The target is a DUF192 domain-containing protein from an Alphaproteobacteria bacterium.

Target sequence: MMKLMLPLYLVFAGCGEAADAPQTLPERVVQVGTTQVTAQTADDTDERAKGLMFVKRMPADEGMLFVWPEAEERSFWMRNTFIPLDLLYVSRGKVVSIIEGAKPHDETGLPSGKPADMVLEMNAGWVKAHGIRIGDTVTLK

Starting nanobody (VHH), numbered sequentially along the chain: DVQLQESGGGLVQAGGSLRLSCAASGSLSDFNAVGWWRQAPGKEREFVARITDSGDIKLADSVKGRFTISIDSAENTLALQMNRLKPEDTAVYYCFAFTERLYWGQGTQVTVSS

Modelled complex:
């Protein structure tokens, strides 16, 4: 009984993101008042839980949009988040709460204070630079 | 849907102690963080203490050294041991838990008399 021994050369291309690496998500254009930004959109539980974790640098006009089908009171945190962020809590197309300058690595919860069906995260300072205020309209393009 | 229920509030003299408990309808180990906020009359709700899913504990500066937060995994309860209570600790104490949703209990009144 003769066994054919063929050397197997397997080339495995590593696919997918490492657990400790930034995610890449589909982008959408978001208009906040008169300002437009480009936001990666997190619309499922795993994407929203990871958020901007492990991001070391983000362009000034880019961010992340978190989307839910229903408005609920939210609490975000800065676990594994290396850059300081501004957070806009949004309900039914309006900014209802703003947190400016959330600190990197701070795992103290950041309550929305009101129900929100979207959250927009931008680099810290963005809200002030563009005069963003509670009540501003948020539209997805 | 998660329900949180506080117990253990009441009236205590300054210098005394109270232990608050929070029971959850879901497993406390399933949340990113669980903890306590409080609201004194005429004031905004303020952070007291929390435990994360990695076991990291944070206490507000105003309660460090006096309050201890813990989880009893066997009974699925969150506890706040409050020692050396001051009249300034008088507030409604709220249990909270969050993942991407934030859940609050109904609150339990703590009144510290001088």
């Amino acid at each position: 009984m003769m066994k054919l021994m063929l050397p197997l050369y397997l080339v495995f291309a590593g696919c997918g993101e490492a657990a400790d690496a930034p995610q890449t998500l589909p982008e959408r254009v978001v208009q906040v008042g008169t300002t437009q930004v480009t936001a990666q959109t997190a619309d499922d539980t795993d994407e929203r839980a990871k958020g901007l974790m492990f991001v070391k640098r983000m362009p000034a006009d880019e961010g992340m949009l978190f989307v839910w089908p229903e408005a609920e009171e939210r609490s975000f945190w800065m676990r594994n988040t290396f850059i300081p962020l501004d957070l806009l809590y949004v309900s039914r197309g309006k900014v209802v709460s703003i947190i400016e300058g959330a600190k990197p690595h701070d795992e103290t919860g950041l309550p929305s204070g009101k129900p929100a069906d979207m959250v927009l995260e931008m680099n810290a300072g963005w809200v002030k630079a563009h005069g963003i205020r509670i009540g501003d309209t948020v539209t997805l393009k | 849907d998660v329900q949180l229920q506080e117990s253990g509030g009441g009236l205590v003299q300054a210098g005394g102690s109270l232990r608050l408990s929070c029971a959850a309808s879901g497993s406390l180990s399933d949340f990113n963080a669980v903890g306590w906020w409080r609201q004194a009359p005429g004031k905004e709700r303020e952070f007291v203490a929390r435990i994360t899913d990695s076991g990291d504990i944070k206490l507000a500066d105003s309660v460090k050294g006096r309050f201890t937060i813990s989880i009893d995994s066997a009974e699925n309860t969150l506890a706040l041991q409050m020692n050396r209570l001051k009249p300034e600790d008088t507030a409604v104490y709220y249990c909270f838990a969050f993942t991407e949703r934030l859940y609050w209990g109904q609150g339990t009144q703590v009144t510290v008399s001088s």

All structures and binding outcomes described here are computed, not measured.

## Mutant 1: D53Y

D53Y replaces a CDR2 aspartate that forms a salt bridge with target R79. The mutant is expected to be a weaker binder than the starting design, which remains the reference. The pose shifts, with Y53 lying against target W77 and hydrogen bonding to R79. These contacts apparently do not make up for the lost charge pairing.

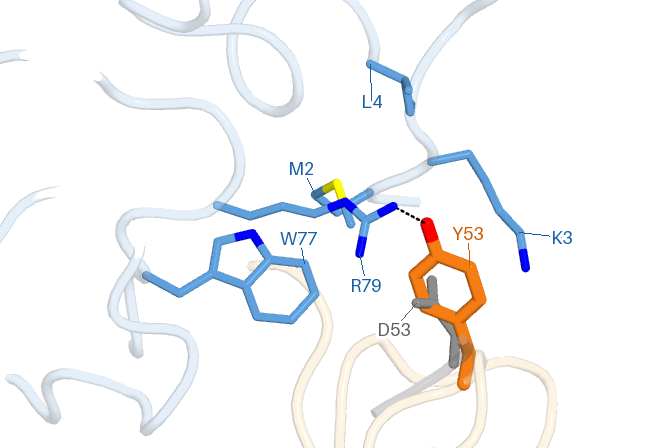
D53Y, with the old side chain in gray, the new one in orange and target residues, including W77 and R79, in blue. The close-ups each come from a single predicted structure, whose polar contacts are dashed; the text goes by what most predictions agree on, which may be fewer bonds.

## Mutant 2: E100N

In CDR3, E100N replaces a glutamate that pairs with target R48 and hydrogen bonds to target W68. A much weaker binder is expected, and the reference is kept. The mutant cannot be placed reliably on the target. Asparagine is shorter and neutral, so it probably lacks both the reach and the charge this site favors.

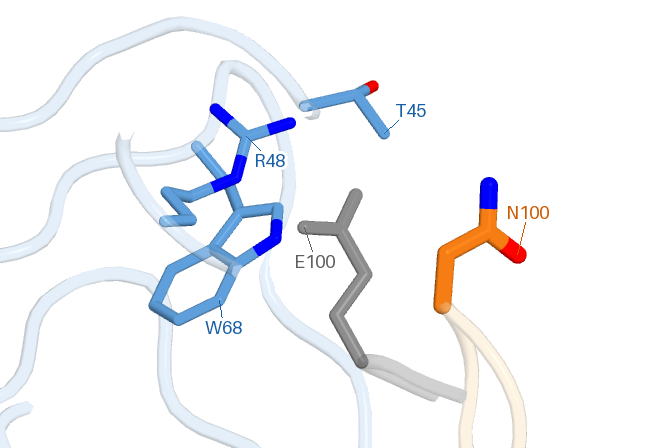
E100N with target T45, R48 and W68.

## Mutant 3: F98G

F98G removes a CDR3 ring that rests against target S75, W77 and G109. This mutant is expected to bind far more weakly and is set aside. No dependable pose emerges. Glycine likely leaves a gap in the interface and may also make the loop more flexible.

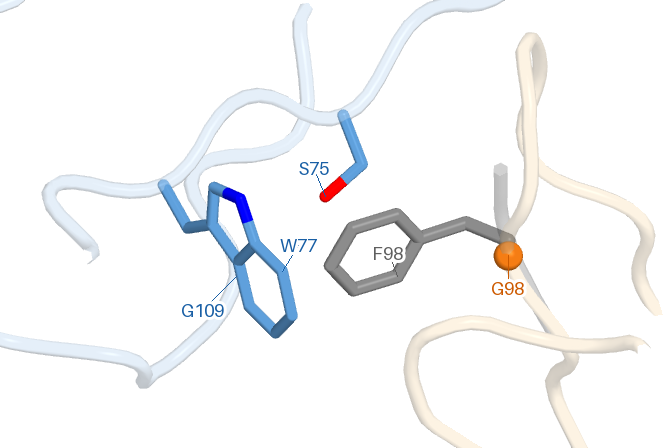
F98G laid onto the reference pose, with target S75, W77 and G109.

## Mutant 4: N32H

N32H changes a CDR1 residue in contact with target W77. Predicted binding is about the same, so the reference stands. Although the pose shifts, H32 still meets W77, suggesting that the imidazole serves much as the amide does.

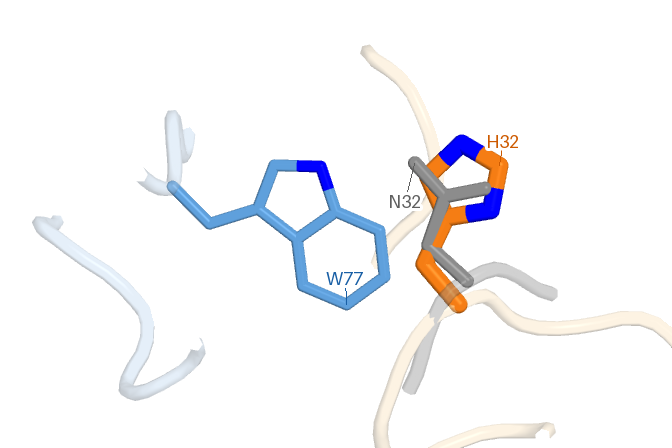
N32H beside target W77.

## Mutant 5: R50S

R50S shortens a CDR2 residue that hydrogen bonds to the backbone of target E107. The mutant is expected to be a stronger binder and becomes the reference. S50 makes no consistent target contact, and the pose shifts. The contacts alone do not explain the gain; removing a bulky arginine may let the surrounding surfaces settle together.

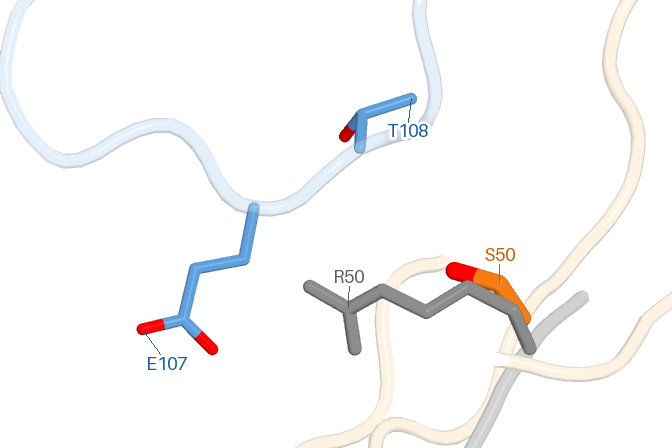
R50S with target E107 and T108.

## Mutant 6: E100D

E100D takes one methylene from the CDR3 glutamate, which pairs with target R48 and both touches and hydrogen bonds to target W68. Weaker binding is expected, and glutamate is retained. D100 makes all the same contacts, so they offer no direct explanation. The shorter side chain may reach its partners only with poorer geometry or some strain in the loop.

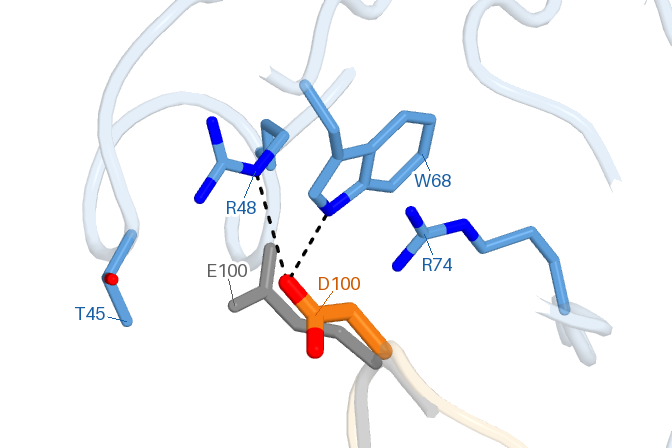
E100D with target T45, R48, W68 and R74.

## Mutant 7: F98W

F98W enlarges the CDR3 ring that contacts target S75, W77 and G109. The result is expected to be a stronger binder, making R50S+F98W the reference. W98 lies against target S75, F76 and W77 and hydrogen bonds to S75, while binder E100 gains a backbone-to-backbone hydrogen bond with S75. The indole's broader surface and NH donor probably both help, consistent with the large penalty for glycine here.

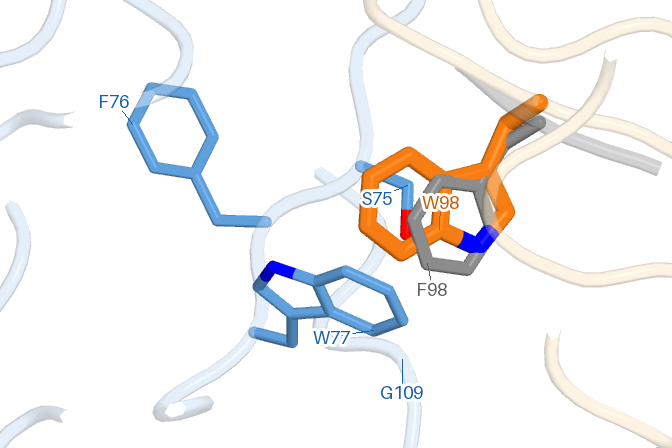
F98W with target S75, F76, W77 and G109.

## Mutant 8: L102H

L102H alters a CDR3 leucine that sits against target E73, R74, S75 and P111 and shares a backbone hydrogen bond with E73. The mutant is expected to be a much weaker binder and is not retained. H102 keeps these contacts except R74 and adds a hydrogen bond to S75. Binder W98 now touches target G109 but loses its own bond to S75. The polar ring may fit poorly and disturb the neighboring tryptophan.

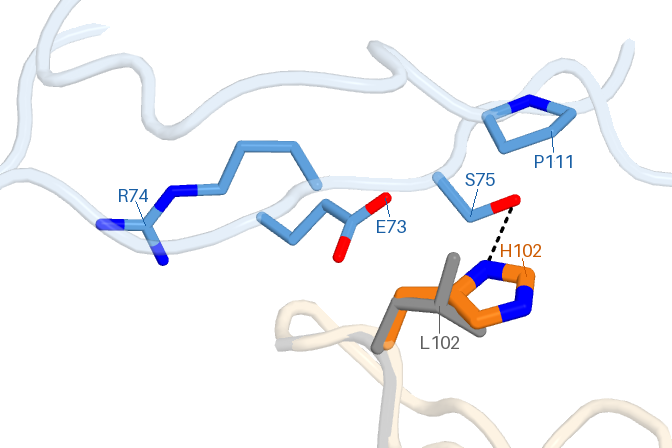
L102H with target E73, R74, S75 and P111.

## Mutant 9: E100W

E100W replaces the CDR3 glutamate, which in this reference pairs with target R48 and hydrogen bonds to T45, W68 and the S75 backbone. Far weaker binding is predicted, leaving the reference unchanged. The nanobody adopts a different pose, with W100 against a target patch that includes Q40, L52, M58 and P59, and hydrogen bonded to E62. As with asparagine, losing the acid likely removes an anchor, and the bulky indole may not fit the original site.

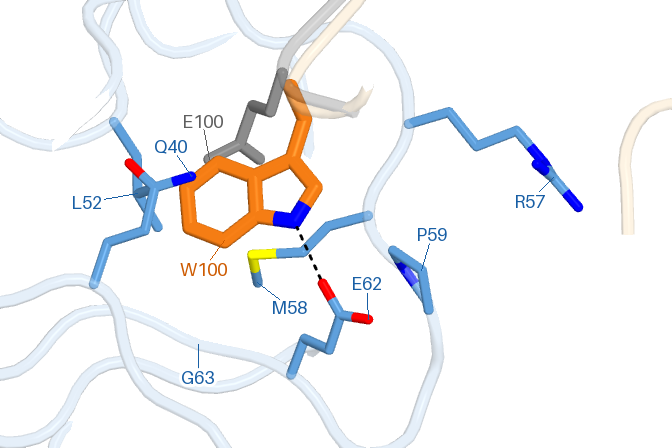
E100W with the reference binder laid onto the new pose, near target Q40, L52, M58, P59 and E62.

## Mutant 10: L102Y

L102Y puts a phenol in place of the CDR3 leucine side chain beside target E73, R74, S75 and P111. A much weaker binder is expected, so leucine stays. Y102 preserves those contacts and hydrogen bonds to S75, but binder W98 again loses its bond to S75. The added hydrogen bond appears to come at the expense of a more favorable arrangement.

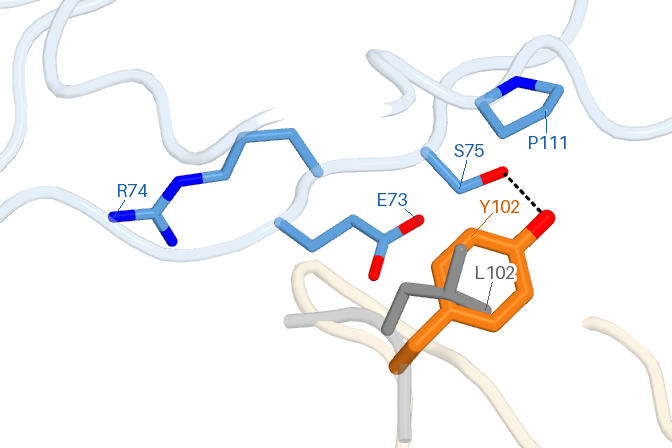
L102Y with target E73, R74, S75 and P111.

## Mutant 11: N32Q

N32Q lengthens the CDR1 amide that touches target W77. The mutant is expected to bind about as well as the reference and is not carried forward. Q32 keeps the W77 contact. Binder E100 trades packing against target W68 for T45, and its backbone hydrogen bond moves from target S75 to R74. Together with N32H, this suggests that position 32 tolerates different polar side chains.

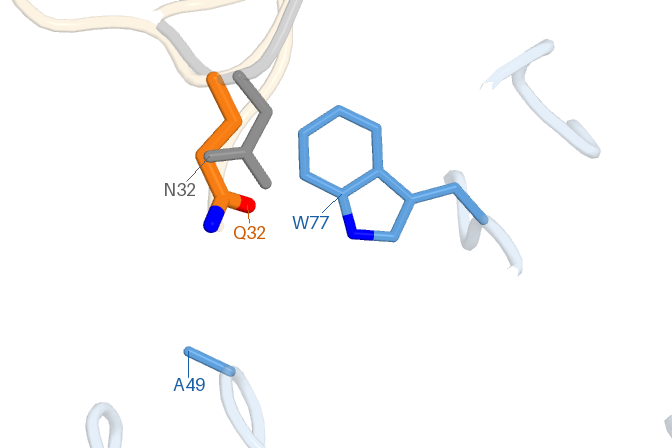
N32Q with target A49 and W77.

## Mutant 12: L102F

L102F introduces a nonpolar ring at the CDR3 position that contacts target E73, R74, S75 and P111. Binding is expected to be much weaker, and the substitution is dropped. F102 keeps the last three contacts but loses E73, including the backbone hydrogen bond, and binder W98 loses its bond to S75. Because the phenyl ring cannot compete for that hydrogen bond, ring bulk or shape is the likelier problem shared with histidine and tyrosine.

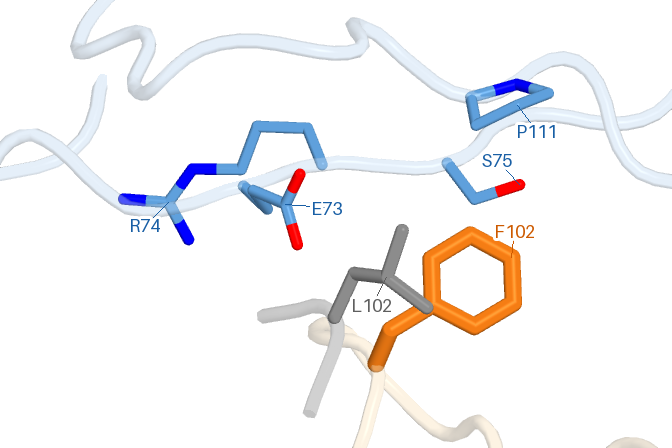
L102F with target E73, R74, S75 and P111.

## Mutant 13: T99N

T99N changes a CDR3 threonine that only grazes target S75. This mutant is expected to be a stronger binder, and R50S+F98W+T99N becomes the reference. N99 likewise makes only marginal contact with S75. Neighboring E100 now packs against target T45 instead of W68, and its backbone bonds to target R74 instead of S75. The same rearrangement brings no benefit in N32Q, so the contacts do not explain the gain. Asparagine may suit the loop's conformation better than β-branched threonine.

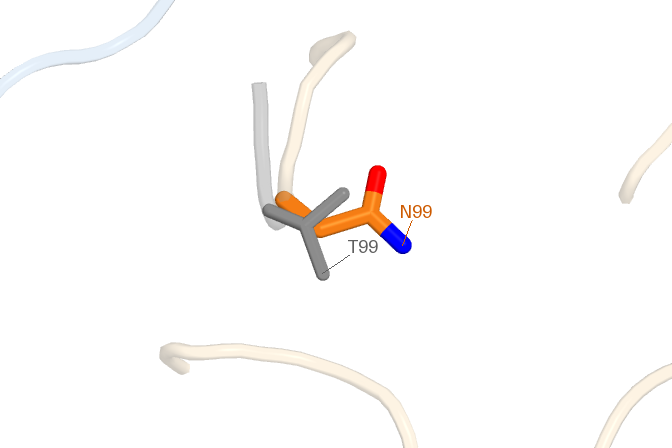
T99N, with no target residue close enough to be drawn.

## Mutant 14: L102V

L102V shortens the CDR3 side chain lying against target E73, R74, S75 and P111. A weaker binder is expected, and the reference holds. V102 retains the backbone bond to E73 and the first three contacts but no longer reaches P111, while binder W98 adds a contact with target G109. Valine probably underfills the site, which costs less than inserting a ring.

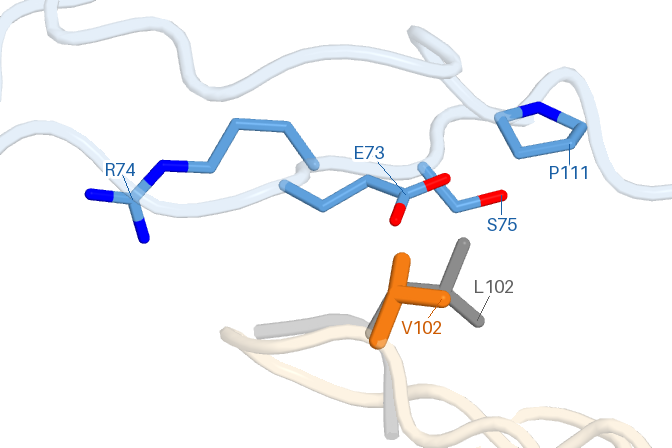
L102V with target E73, R74, S75 and P111.

## Mutant 15: R101P

R101P replaces a CDR3 arginine that rests against target E72 and forms a salt bridge with it. The mutant is expected to be a far weaker binder and is discarded. The nanobody takes a different pose, in which P101 has no persistent target contact. Proline both removes the charge and restricts the backbone between E100 and L102, and either effect could be responsible.

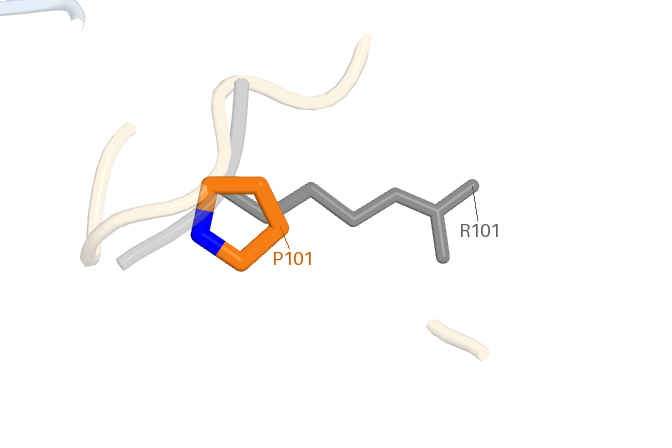
R101P with the reference binder laid onto the new pose and no target residue near enough to be drawn.

## Final design and target preferences

The best design is R50S+F98W+T99N. It is expected to be a much stronger binder than the starting nanobody, and its interface is predicted with confidence.

Final sequence: DVQLQESGGGLVQAGGSLRLSCAASGSLSDFNAVGWWRQAPGKEREFVASITDSGDIKLADSVKGRFTISIDSAENTLALQMNRLKPEDTAVYYCFAWNERLYWGQGTQVTVSS

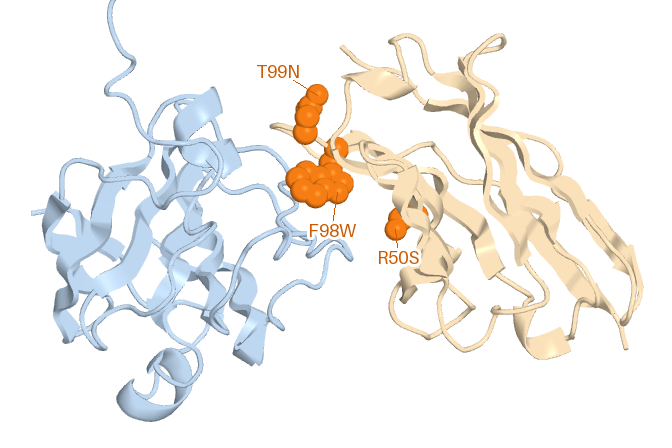
The final complex, with the target in pale blue, the binder in pale orange and the R50S+F98W+T99N side chains as orange spheres.

The predictions favor an interface carried by CDR3, running along target residues E72 to W77. Binder position 98 prefers a large aromatic, with tryptophan the best of those tried. Position 100 calls for the charge and length of glutamate to engage target R48 and W68. Arginine at 101 pairs with target E72, and leucine at 102 reaches target P111 while preserving the bond between binder W98 and target S75.

In CDR2, aspartate is favored over tyrosine at 53, opposite target R79. Serine at 50 and, in CDR3, asparagine at 99 improve predicted binding with little direct contact, while CDR1 position 32 accepts asparagine, histidine or glutamine. The modelled interface also includes binder K58 with target D106 and T108, binder T52 with target W77, and framework W37, F47 and W104 with target P111, T108 and E73, respectively, although these positions are untested.

The predictions disfavor removing the ring at 98, shortening or neutralizing the acid at 100, placing proline at 101, and replacing leucine at 102 with valine or, especially, an aromatic ring.